Engineer: The target is the molybdopterin synthase sulfur carrier subunit from Gammaproteobacteria, and the binder is an antibody Fv. Both chains, HC and LC, are numbered sequentially.

Target sequence: MIKVLFFAQVRELLGTDSLTLDPRGLTTVEAVRQQLIARGDRWALALEEGKLLAAVNQTLTSFDHPLVSGDEVAFFPPVTGG

Starting design, HC and LC: VH: EVQLVQSGAEVKKPGASVKVSCKASGYTLDGVYMYWVRQAPGQGLEWIGEIFTDDGNTNFNEKFKSRATLTVDTSTSTAYLELSSLRSEDTAVYYCARVNDDVYWGQGTLVTVSS VL: DIQMTQSPSSLSASVGDRVTITCKASQNIRHLVAWFQQKPGKAPKGLIRSTSILLSGVPSRFSGSGSGTDFTLTISSLQPEDFATYYCQQDFRVPLTFGQGTKVEIK

Predicted structure:
Amino acid sequence: MIKVLFFAQVRELLGTDSLTLDPRGLTTVEAVRQQLIARGDRWALALEEGKLLAAVNQTLTSFDHPLVSGDEVAFFPPVTGG
Amino acid sequence: EVQLVQSGAEVKKPGASVKVSCKASGYTLDGVYMYWVRQAPGQGLEWIGEIFTDDGNTNFNEKFKSRATLTVDTSTSTAYLELSSLRSEDTAVYYCARVNDDVYWGQGTLVTVSS
Amino acid sequence: DIQMTQSPSSLSASVGDRVTITCKASQNIRHLVAWFQQKPGKAPKGLIRSTSILLSGVPSRFSGSGSGTDFTLTISSLQPEDFATYYCQQDFRVPLTFGQGTKVEIK
Repeated sequence: MIKVLFFAQVRELLGTDSLTLDPRGLTTVEAVRQQLIARGDRWALALEEGKLLAAVNQTLTSFDHPLVSGDEVAFFPPVTGG
Repeated sequence: EVQLVQSGAEVKKPGASVKVSCKASGYTLDGVYMYWVRQAPGQGLEWIGEIFTDDGNTNFNEKFKSRATLTVDTSTSTAYLELSSLRSEDTAVYYCARVNDDVYWGQGTLVTVSS
Repeated sequence: DIQMTQSPSSLSASVGDRVTITCKASQNIRHLVAWFQQKPGKAPKGLIRSTSILLSGVPSRFSGSGSGTDFTLTISSLQPEDFATYYCQQDFRVPLTFGQGTKVEIK
């Protein structure tokens, strides 16, 4: 299973702080993002490219980062200001 | 072709509970939101909440959160709304809606709450 | 909660008229507005999602536009079957909210 966490504005827009996904077909962070944006227009907005950062197992990563079962993926917006 | 068929009209006394069913036919309820919306007589539409069918994740209008329960039985392709502690202000037509790229509505279920 | 305010509350128009209904959000909701049609005694019917995307089977005389807080539903040439109440809805942030509705009557 892959655990997905949402923080800050991403969490607020989606109305949830976490979910768990079947790892089949979810070989990268981008694959997870693509599956989630298909849920609906709010998901596509909250996870839109260019305004989203990701971490795997608490380490900031690119969306090309590979995943294995047991990984934890976090999505959050960039920090702005100070 | 997706059709949503809801359970029949209900008459309830204040303080009771009601459970409205919403059965999909022609399709399974995979990977979609089911919305619940009500419309009091002569009034507009009010969103009660939503459930994502694959994982059961819910969001509610806070007005209903303490009294409303949303569930989905995927084996029967049926969504349910249960609303407890009914009051006369809960008299309305209750709709389910299946939402993805398109939206499909059930026919509505009249719930009347009177003494 | 995000309020959606429609105007006008009602209107009368002739067959063939261009009809415009507006919806104003109490805060920026980007492009996440849907429009619904409801005829008396019937369930609502989806028309448009994401401001301007027509749903399946919706006639091309219906269109939507806007962004941010101001949104418009347009019927380019009103038909007799368009007698109905129209609702906008924001799909940007829970709880999802509807406008109060606009009743369109055919003269």

Analyst: Everything here is computed: the structures are models, and the verdicts come from predicted interfaces, not measured affinities.

Engineer: How does the mutant with leucine in place of HC Asn57, in CDR-H2, compare with the starting design in its affinity for the target?

Analyst: It is predicted to outperform it, so leucine is carried forward. Asn57 hydrogen-bonds to the target's Thr16 and packs against it. Leu57 gives up that hydrogen bond, but keeps the Thr16 contact and adds the target's Trp43. The likely gain is greasy surface set against a large aromatic ring.

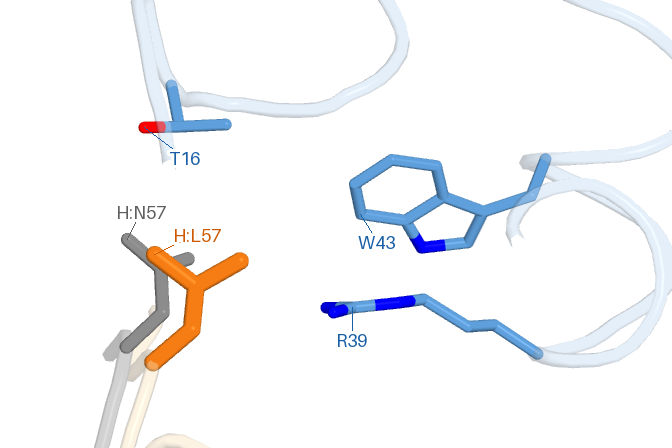
HC leucine (orange) in place of Asn57 (gray), with the target's Thr16, Arg39 and Trp43 in blue. In every panel, a dashed line is a polar contact in that particular model; the text goes by what most predictions agree on, which may be fewer bonds.

Engineer: Glycine in place of HC Leu57, together with leucine in place of HC Asn59, also in CDR-H2: keep or toss, binding-wise?

Analyst: Toss; predicted binding worsens by a large margin. Gly57 holds no steady contact with the target. The Asn59 side chain had hydrogen-bonded to the backbone of the target's Leu14 and packed on Gly15, whereas Leu59 only grazes Leu14, Gly15 and Arg42. HC Tyr33 gains packing on Trp43, but LC Arg30 loses its salt bridge to the target's Glu48. Losing the side chain at 57 probably hurts, though the pair can't be separated. Leu57 and Asn59 stay.

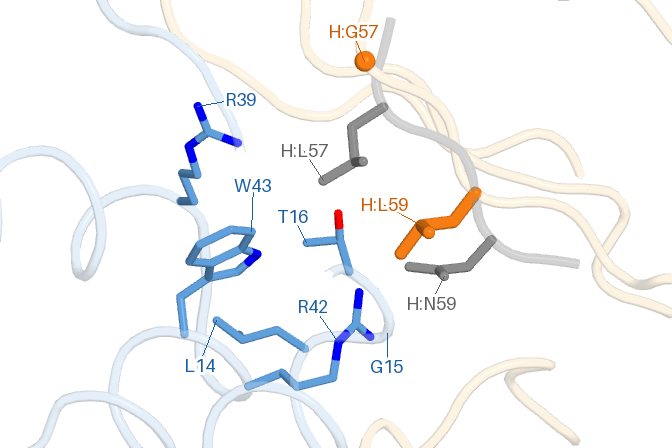
HC glycine in place of Leu57 and leucine in place of Asn59, near the target's Leu14, Gly15, Thr16, Arg39, Arg42 and Trp43.

Engineer: Next, two acidic residues of CDR-H2. Does putting threonine in place of HC Glu50 and glutamate in place of HC Asp55 reduce the binder's affinity for the target?

Analyst: Yes, the predicted reduction is large. In the best design so far, Glu50 forms a salt bridge with the target's Arg42, and Asp55 forms one with Arg39. The mutant has no reliable modelled pose, so its new contacts can't be read. Threonine carries no charge to offer Arg42, which may matter most, but glutamate's extra length at 55 could contribute too. Both substitutions are dropped.

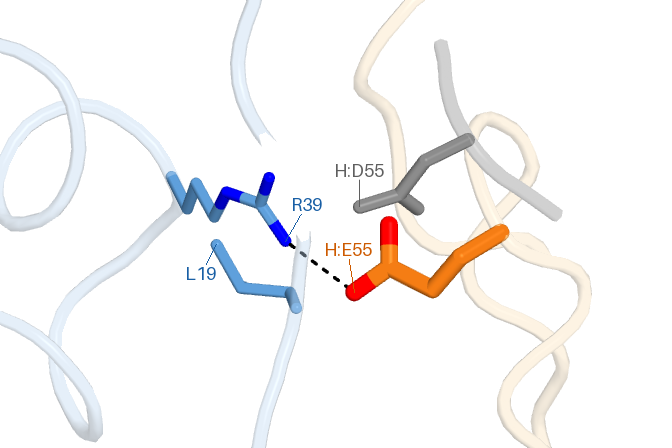
HC glutamate in place of Asp55, near the target's Leu19 and Arg39.

Engineer: Does tyrosine in place of HC Phe52 weaken binding?

Analyst: No, predicted binding looks unaffected. Phe52, in CDR-H2, packs on the target's Arg39, and Tyr52 does the same. Both offer an aromatic face to that long, charged side chain, and the added hydroxyl finds no new partner. With nothing gained, Phe52 stays for now.

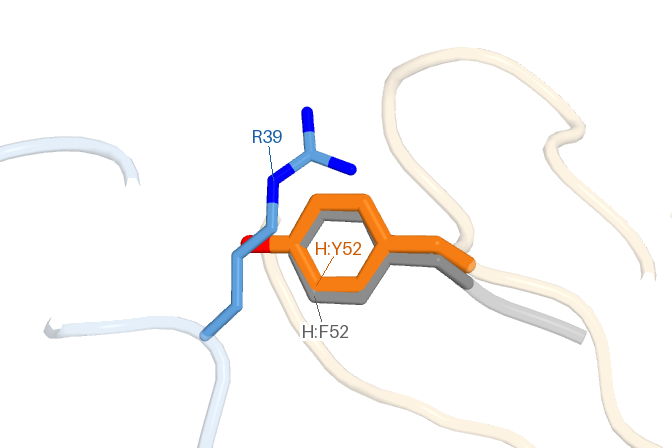
HC tyrosine in place of Phe52, beside the target's Arg39.

Engineer: What verdict would you give this set for binding the target: phenylalanine in place of HC Tyr33, tyrosine in place of HC Phe52, lysine in place of LC Ser50, and tyrosine in place of LC Phe92?

Analyst: Favourable; predicted binding goes up, and all four are carried forward. In CDR-H1, Tyr33 hydrogen-bonds to the target's Trp43, while Phe33 packs on both Trp43 and Arg39. HC residue 52 still packs on Arg39. In CDR-L2, Ser50 gives up a hydrogen bond to the target's Asp41, and Lys50 packs on that residue instead, bringing a positive charge near a negative one. In CDR-L3, residue 92 stays packed on Leu13 and Leu45. The tyrosine at HC 52 was neutral alone, but nothing isolates the other three.

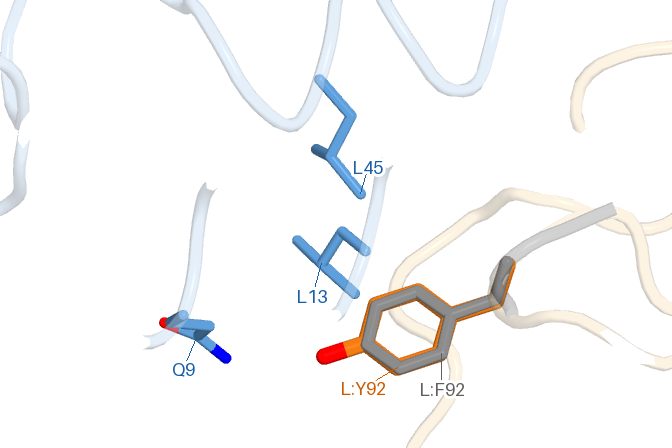
LC tyrosine in place of Phe92, near the target's Gln9, Leu13 and Leu45.

Engineer: What happens to binding if we go with isoleucine in place of HC Leu57?

Analyst: Nothing much; it is predicted to stay roughly unchanged. Leu57 touches the target's Thr16 and Trp43, while Ile57 keeps Thr16 and trades Trp43 for Leu19. The two side chains are similar in size and equally greasy, so one nonpolar contact may simply replace another. Leu57 stays.

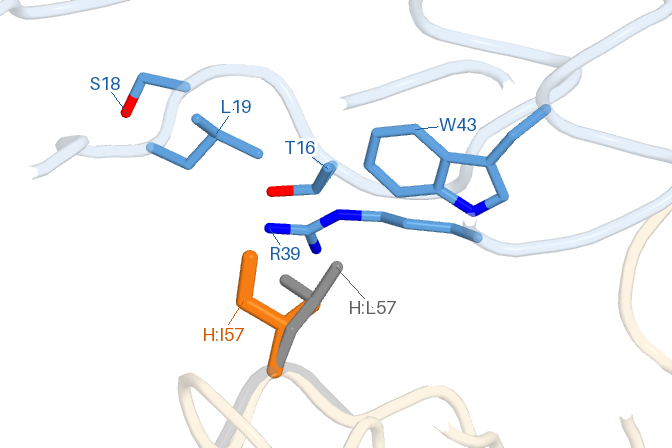
HC isoleucine in place of Leu57, near the target's Thr16, Ser18, Leu19, Arg39 and Trp43.

Engineer: I would like to know how the mutant with isoleucine in place of HC Asn59 and lysine in place of LC Arg93 compares with the best design so far.

Analyst: It is predicted to bind better, and both substitutions are carried forward. Asn59 loses its hydrogen bond to the Leu14 backbone, but Ile59 packs on the target's Gly15 and Thr16. In CDR-L3, Arg93 has a salt bridge to the target's Glu12; Lys93 packs on Glu12 and Leu13 instead. LC Val94 also gains contact with Gly15. Broader nonpolar contact is a plausible reason, but the two changes arrive together and can't be credited separately.

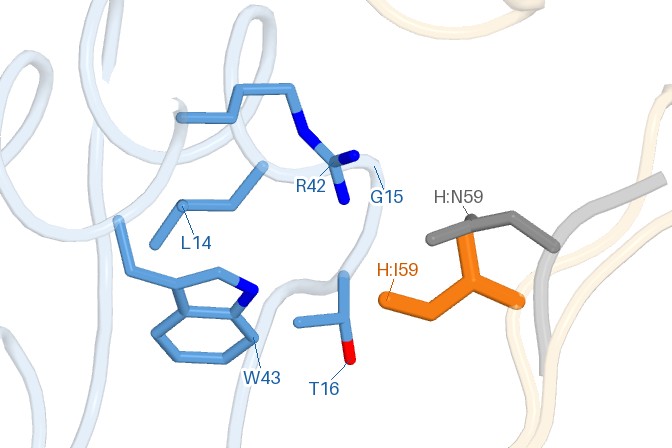
HC isoleucine in place of Asn59, near the target's Leu14, Gly15, Thr16, Arg42 and Trp43.

Engineer: Asparagine in place of both HC Leu57 and HC Ile59, glycine in place of HC Asn100, and serine in place of LC Lys50: keep or toss?

Analyst: Toss; the predicted loss is large. Asn57 and Asn59 recover their hydrogen bonds, to Thr16 and to the Leu14 backbone, and Ser50 recovers its own to Asp41. Leu57's packing on Trp43 and Ile59's on Thr16 disappear, as does LC Val94's contact with Gly15. HC residue 100, in CDR-H3, has no steady target contact either way. The regained polar contacts apparently don't make up for the lost nonpolar ones, though no single change can be blamed. All four are dropped.

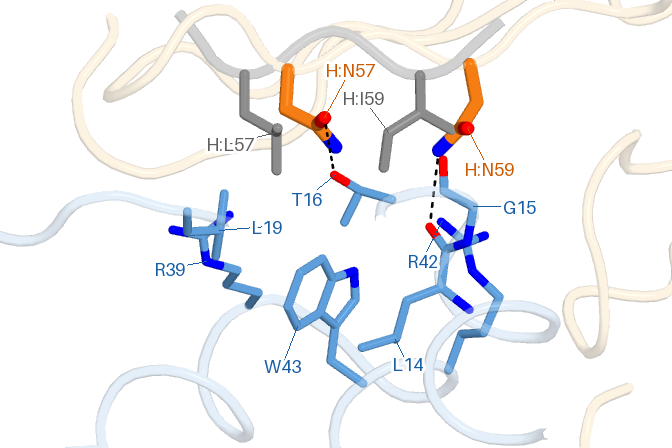
HC asparagine in place of Leu57 and Ile59, near the target's Leu14, Gly15, Thr16, Leu19, Arg39, Arg42 and Trp43.

Engineer: Does alanine in place of HC Leu57 reduce the binder's affinity for the target?

Analyst: Yes, it is predicted to reduce it. This is a single change, so the effect belongs to position 57. Leu57 packs on Thr16 and Trp43; Ala57 holds no steady contact. Alanine is nonpolar too, so the shortfall is probably one of size. Leu57 stays.

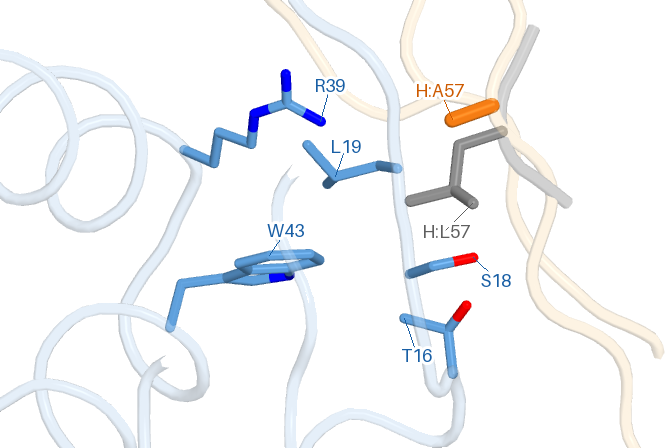
HC alanine in place of Leu57, near the target's Thr16, Ser18, Leu19, Arg39 and Trp43.

Engineer: Does this combination weaken binding: aspartate in place of HC Glu50, glutamine in place of HC Tyr52, alanine in place of HC Ile59, and serine in place of LC Leu32?

Analyst: Yes, by a large predicted margin. The mutant has no trustworthy pose, so only the old contacts can be described: Glu50 with Arg42, Tyr52 on Arg39, Ile59 on Gly15 and Thr16, and LC Leu32, in CDR-L1, on Asp41 and Leu45. Three of the changes remove nonpolar or aromatic surface, and the fourth shortens an acid. Any of them could be responsible, and none is kept.

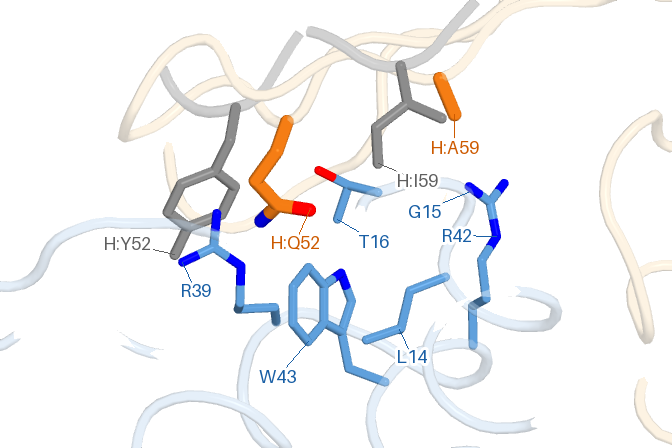
HC glutamine in place of Tyr52 and alanine in place of Ile59, near the target's Leu14, Gly15, Thr16, Arg39, Arg42 and Trp43.

Engineer: What verdict would you give tyrosine in place of HC Phe33, phenylalanine in place of HC Tyr52, asparagine in place of HC Ile59, and arginine in place of LC Lys93?

Analyst: Unfavourable; predicted binding goes down. Tyr33 hydrogen-bonds to Trp43 but loses the packing on Arg39 and Trp43. Phe52 still packs on Arg39. Asn59 regains the Leu14 backbone hydrogen bond and loses Thr16, while Arg93 regains its salt bridge to Glu12 and loses Leu13. Again, polar gains seem not to cover nonpolar losses, with the blame shared among the changes. The best design so far stands.

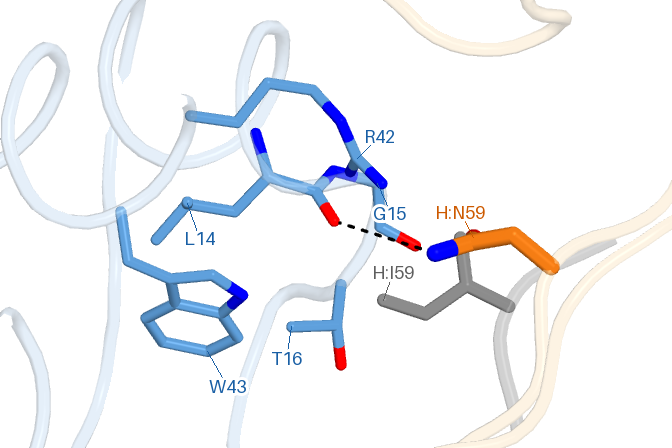
HC asparagine in place of Ile59, near the target's Leu14, Gly15, Thr16, Arg42 and Trp43.

Engineer: What happens to binding if we go with arginine in place of LC Leu32 and lysine in place of LC Arg49, a framework position?

Analyst: It is predicted to get much weaker. Arg32 keeps its packing on Asp41 and Leu45 and adds a salt bridge to Asp41, but Lys49 loses the one Arg49 made there. LC Lys50 and Lys93 gain salt bridges, to Asp41 and Glu12, while HC Leu57 loses Thr16. The contact changes alone don't account for so large a drop, and the pair isn't separated. Neither is kept.

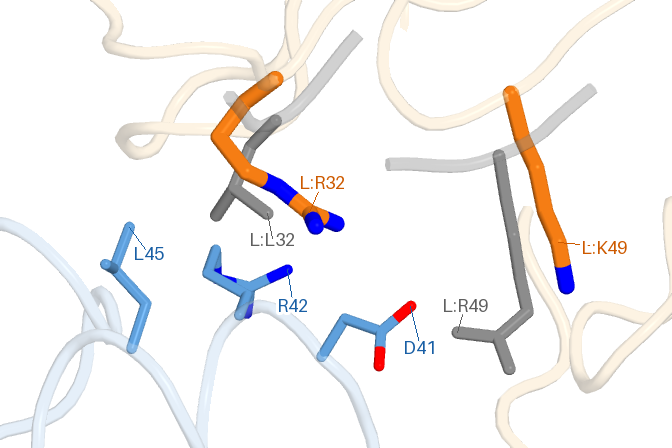
LC arginine in place of Leu32 and lysine in place of Arg49, near the target's Asp41, Arg42 and Leu45.

Engineer: How does the mutant with asparagine in place of LC Asp91, in CDR-L3, compare with the best design so far?

Analyst: It is predicted to match it closely. Asp91 has a salt bridge to the target's Arg42 but also sits near Asp41, which carries the same negative charge. Asn91 has only marginal contact with either. Losing an attraction and a repulsion together may roughly cancel out. Asp91 stays.

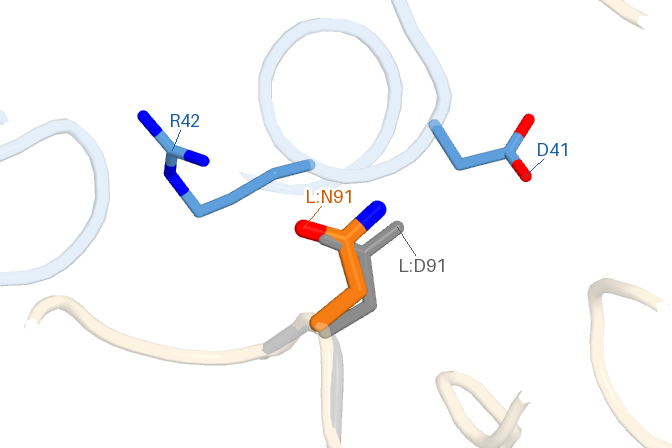
LC asparagine in place of Asp91, near the target's Asp41 and Arg42.

Engineer: Serine in place of HC Phe33: keep or toss?

Analyst: Either; predicted binding is unaffected. Ser33 loses Phe33's packing on Arg39 and Trp43. However, HC Tyr52 now packs on Trp43 and hydrogen-bonds to it, and HC Asp54 forms a salt bridge with Arg39. These neighbours may compensate for the missing ring. Phe33 stays.

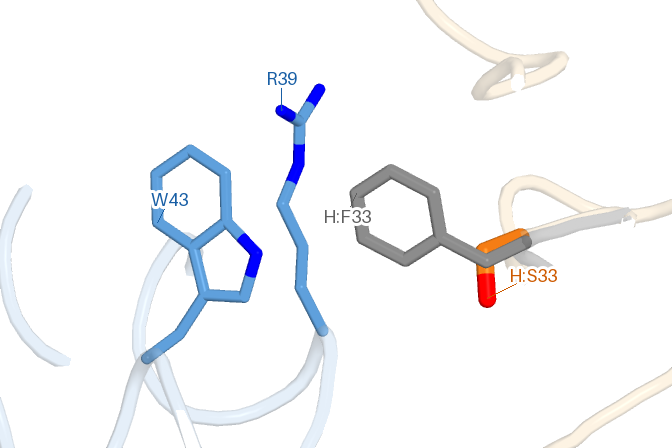
HC serine in place of Phe33, near the target's Arg39 and Trp43.

Engineer: Does lysine in place of HC Asp101, in CDR-H3, with asparagine in place of LC Ser52, in CDR-L2, reduce affinity?

Analyst: No, it is predicted to leave it as is. Neither position has a steady target contact before or after, which fits the flat result even though one change reverses a charge. The original residues stay.

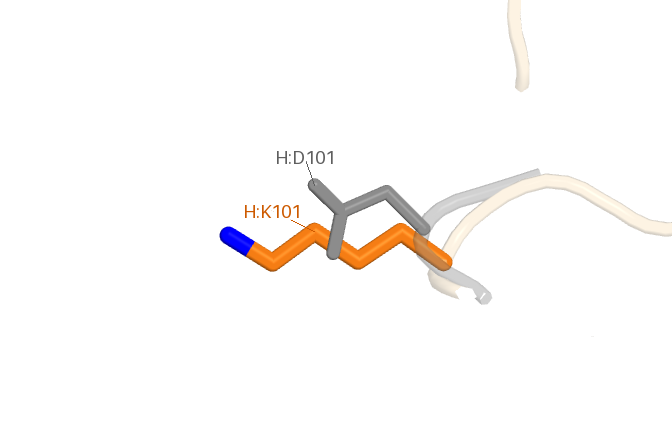
HC lysine in place of Asp101, with no target residue close enough to be drawn.

Engineer: Does this set weaken binding: proline in place of HC Phe33, arginine in place of HC Tyr52, phenylalanine in place of HC Ile59, and aspartate in place of LC Tyr92?

Analyst: Yes, and the predicted loss is large. No dependable pose exists for the mutant. Tyr52 had packed on Arg39, where a second arginine would bring like charge. LC Tyr92 had packed on Leu13 and Leu45 and hydrogen-bonded to Gln9, and aspartate is a poor match for those leucines. Either could contribute, but nothing separates the four, and all are dropped.

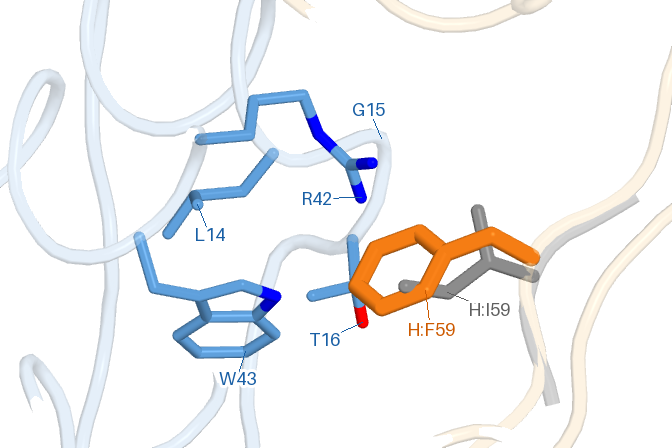
HC phenylalanine in place of Ile59, laid onto the earlier design's pose, near the target's Leu14, Gly15, Thr16, Arg42 and Trp43.

Engineer: What verdict would you give valine in place of HC Ile59, glutamate in place of LC Arg30, phenylalanine in place of LC Leu32, and valine in place of LC Tyr92?

Analyst: Unfavourable; predicted binding goes down sharply. Val59 keeps Gly15 but loses Thr16. LC Arg30 had packed on Leu45 and bridged to Glu48; Glu30 pairs with the target's Lys51 instead. Phe32 keeps Leu32's contacts, while Val92 retains only Leu45. Smaller side chains at HC 59 and LC 92 probably cost contact, but the shares are unknown. None is carried forward.

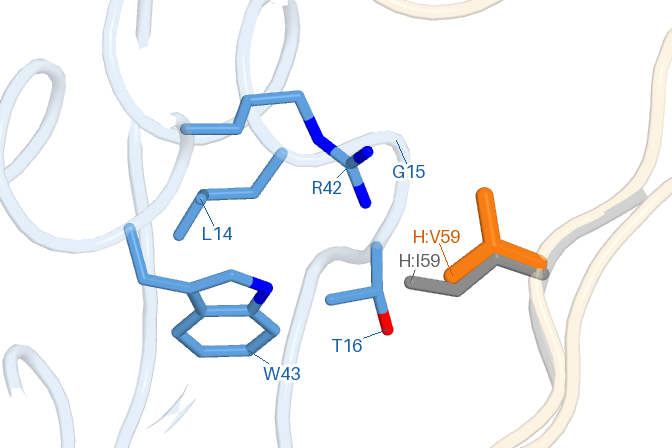
HC valine in place of Ile59, near the target's Leu14, Gly15, Thr16, Arg42 and Trp43.

Engineer: What happens to binding if we go with tryptophan in place of HC Glu50?

Analyst: It is predicted to get much weaker, and here one substitution carries the whole effect. Glu50's salt bridge to Arg42 is gone, and Trp50 makes only fleeting contact with Leu14, Arg42 and Trp43. HC Ile59 loses Thr16, and LC Lys93 loses Glu12 and Leu13. A bulky, uncharged ring seems a poor replacement for an acid facing arginine. Glu50 stays.

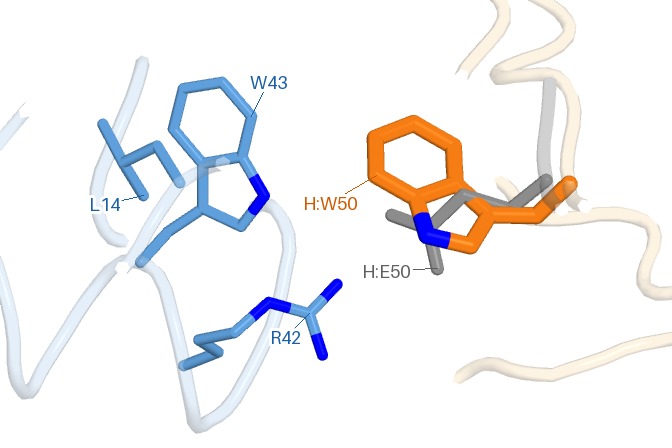
HC tryptophan in place of Glu50, near the target's Leu14, Arg42 and Trp43.

Engineer: Which design stands at the end?

Analyst: The one with HC Phe33, Tyr52, Leu57 and Ile59, and LC Lys50, Tyr92 and Lys93. It is predicted to bind far better than the starting design.

Final design, HC and LC: VH: EVQLVQSGAEVKKPGASVKVSCKASGYTLDGVFMYWVRQAPGQGLEWIGEIYTDDGLTIFNEKFKSRATLTVDTSTSTAYLELSSLRSEDTAVYYCARVNDDVYWGQGTLVTVSS VL: DIQMTQSPSSLSASVGDRVTITCKASQNIRHLVAWFQQKPGKAPKGLIRKTSILLSGVPSRFSGSGSGTDFTLTISSLQPEDFATYYCQQDYKVPLTFGQGTKVEIK

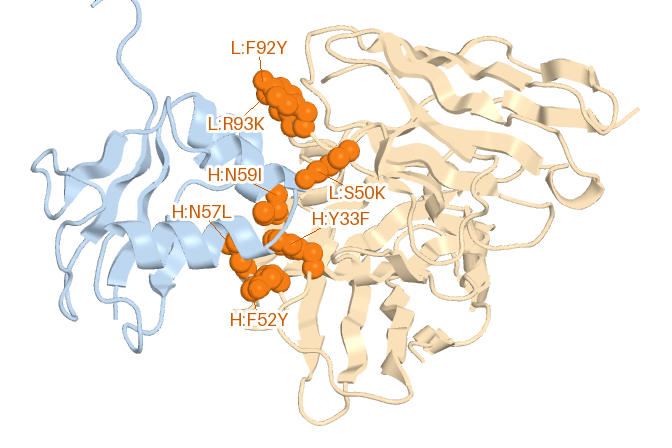
The whole final complex, with the target in pale blue, the binder in pale orange and the side chains that differ from the start as orange spheres.

Engineer: So what does this target want from a binder?

Analyst: The predictions favor an acid at HC 50 facing Arg42, with glutamate the best supported. Asp55 pairs with Arg39, but it was only changed alongside Glu50, so its own weight is uncertain. HC 57 wants a mid-sized greasy side chain: leucine and isoleucine do equally well, while alanine and asparagine fall short. At HC 52, either phenylalanine or tyrosine suits Arg39. HC 59 seems to favor isoleucine over Gly15 and Thr16, though every test there came with other changes.

On LC, the favored pattern is Tyr92 against Leu13 and Leu45, Leu32 beside Leu45, and positive charge at 30, 49 and 50 near Glu48 and Asp41. Lys93 belongs to a winning pair. All of these rest on combined changes. HC 33 and LC 91 look more tolerant, since serine and asparagine respectively cost nothing there.

What to avoid, on these predictions, is losing the acid at HC 50, shrinking HC 57, or trading nonpolar contact for a few hydrogen bonds in CDR-H2.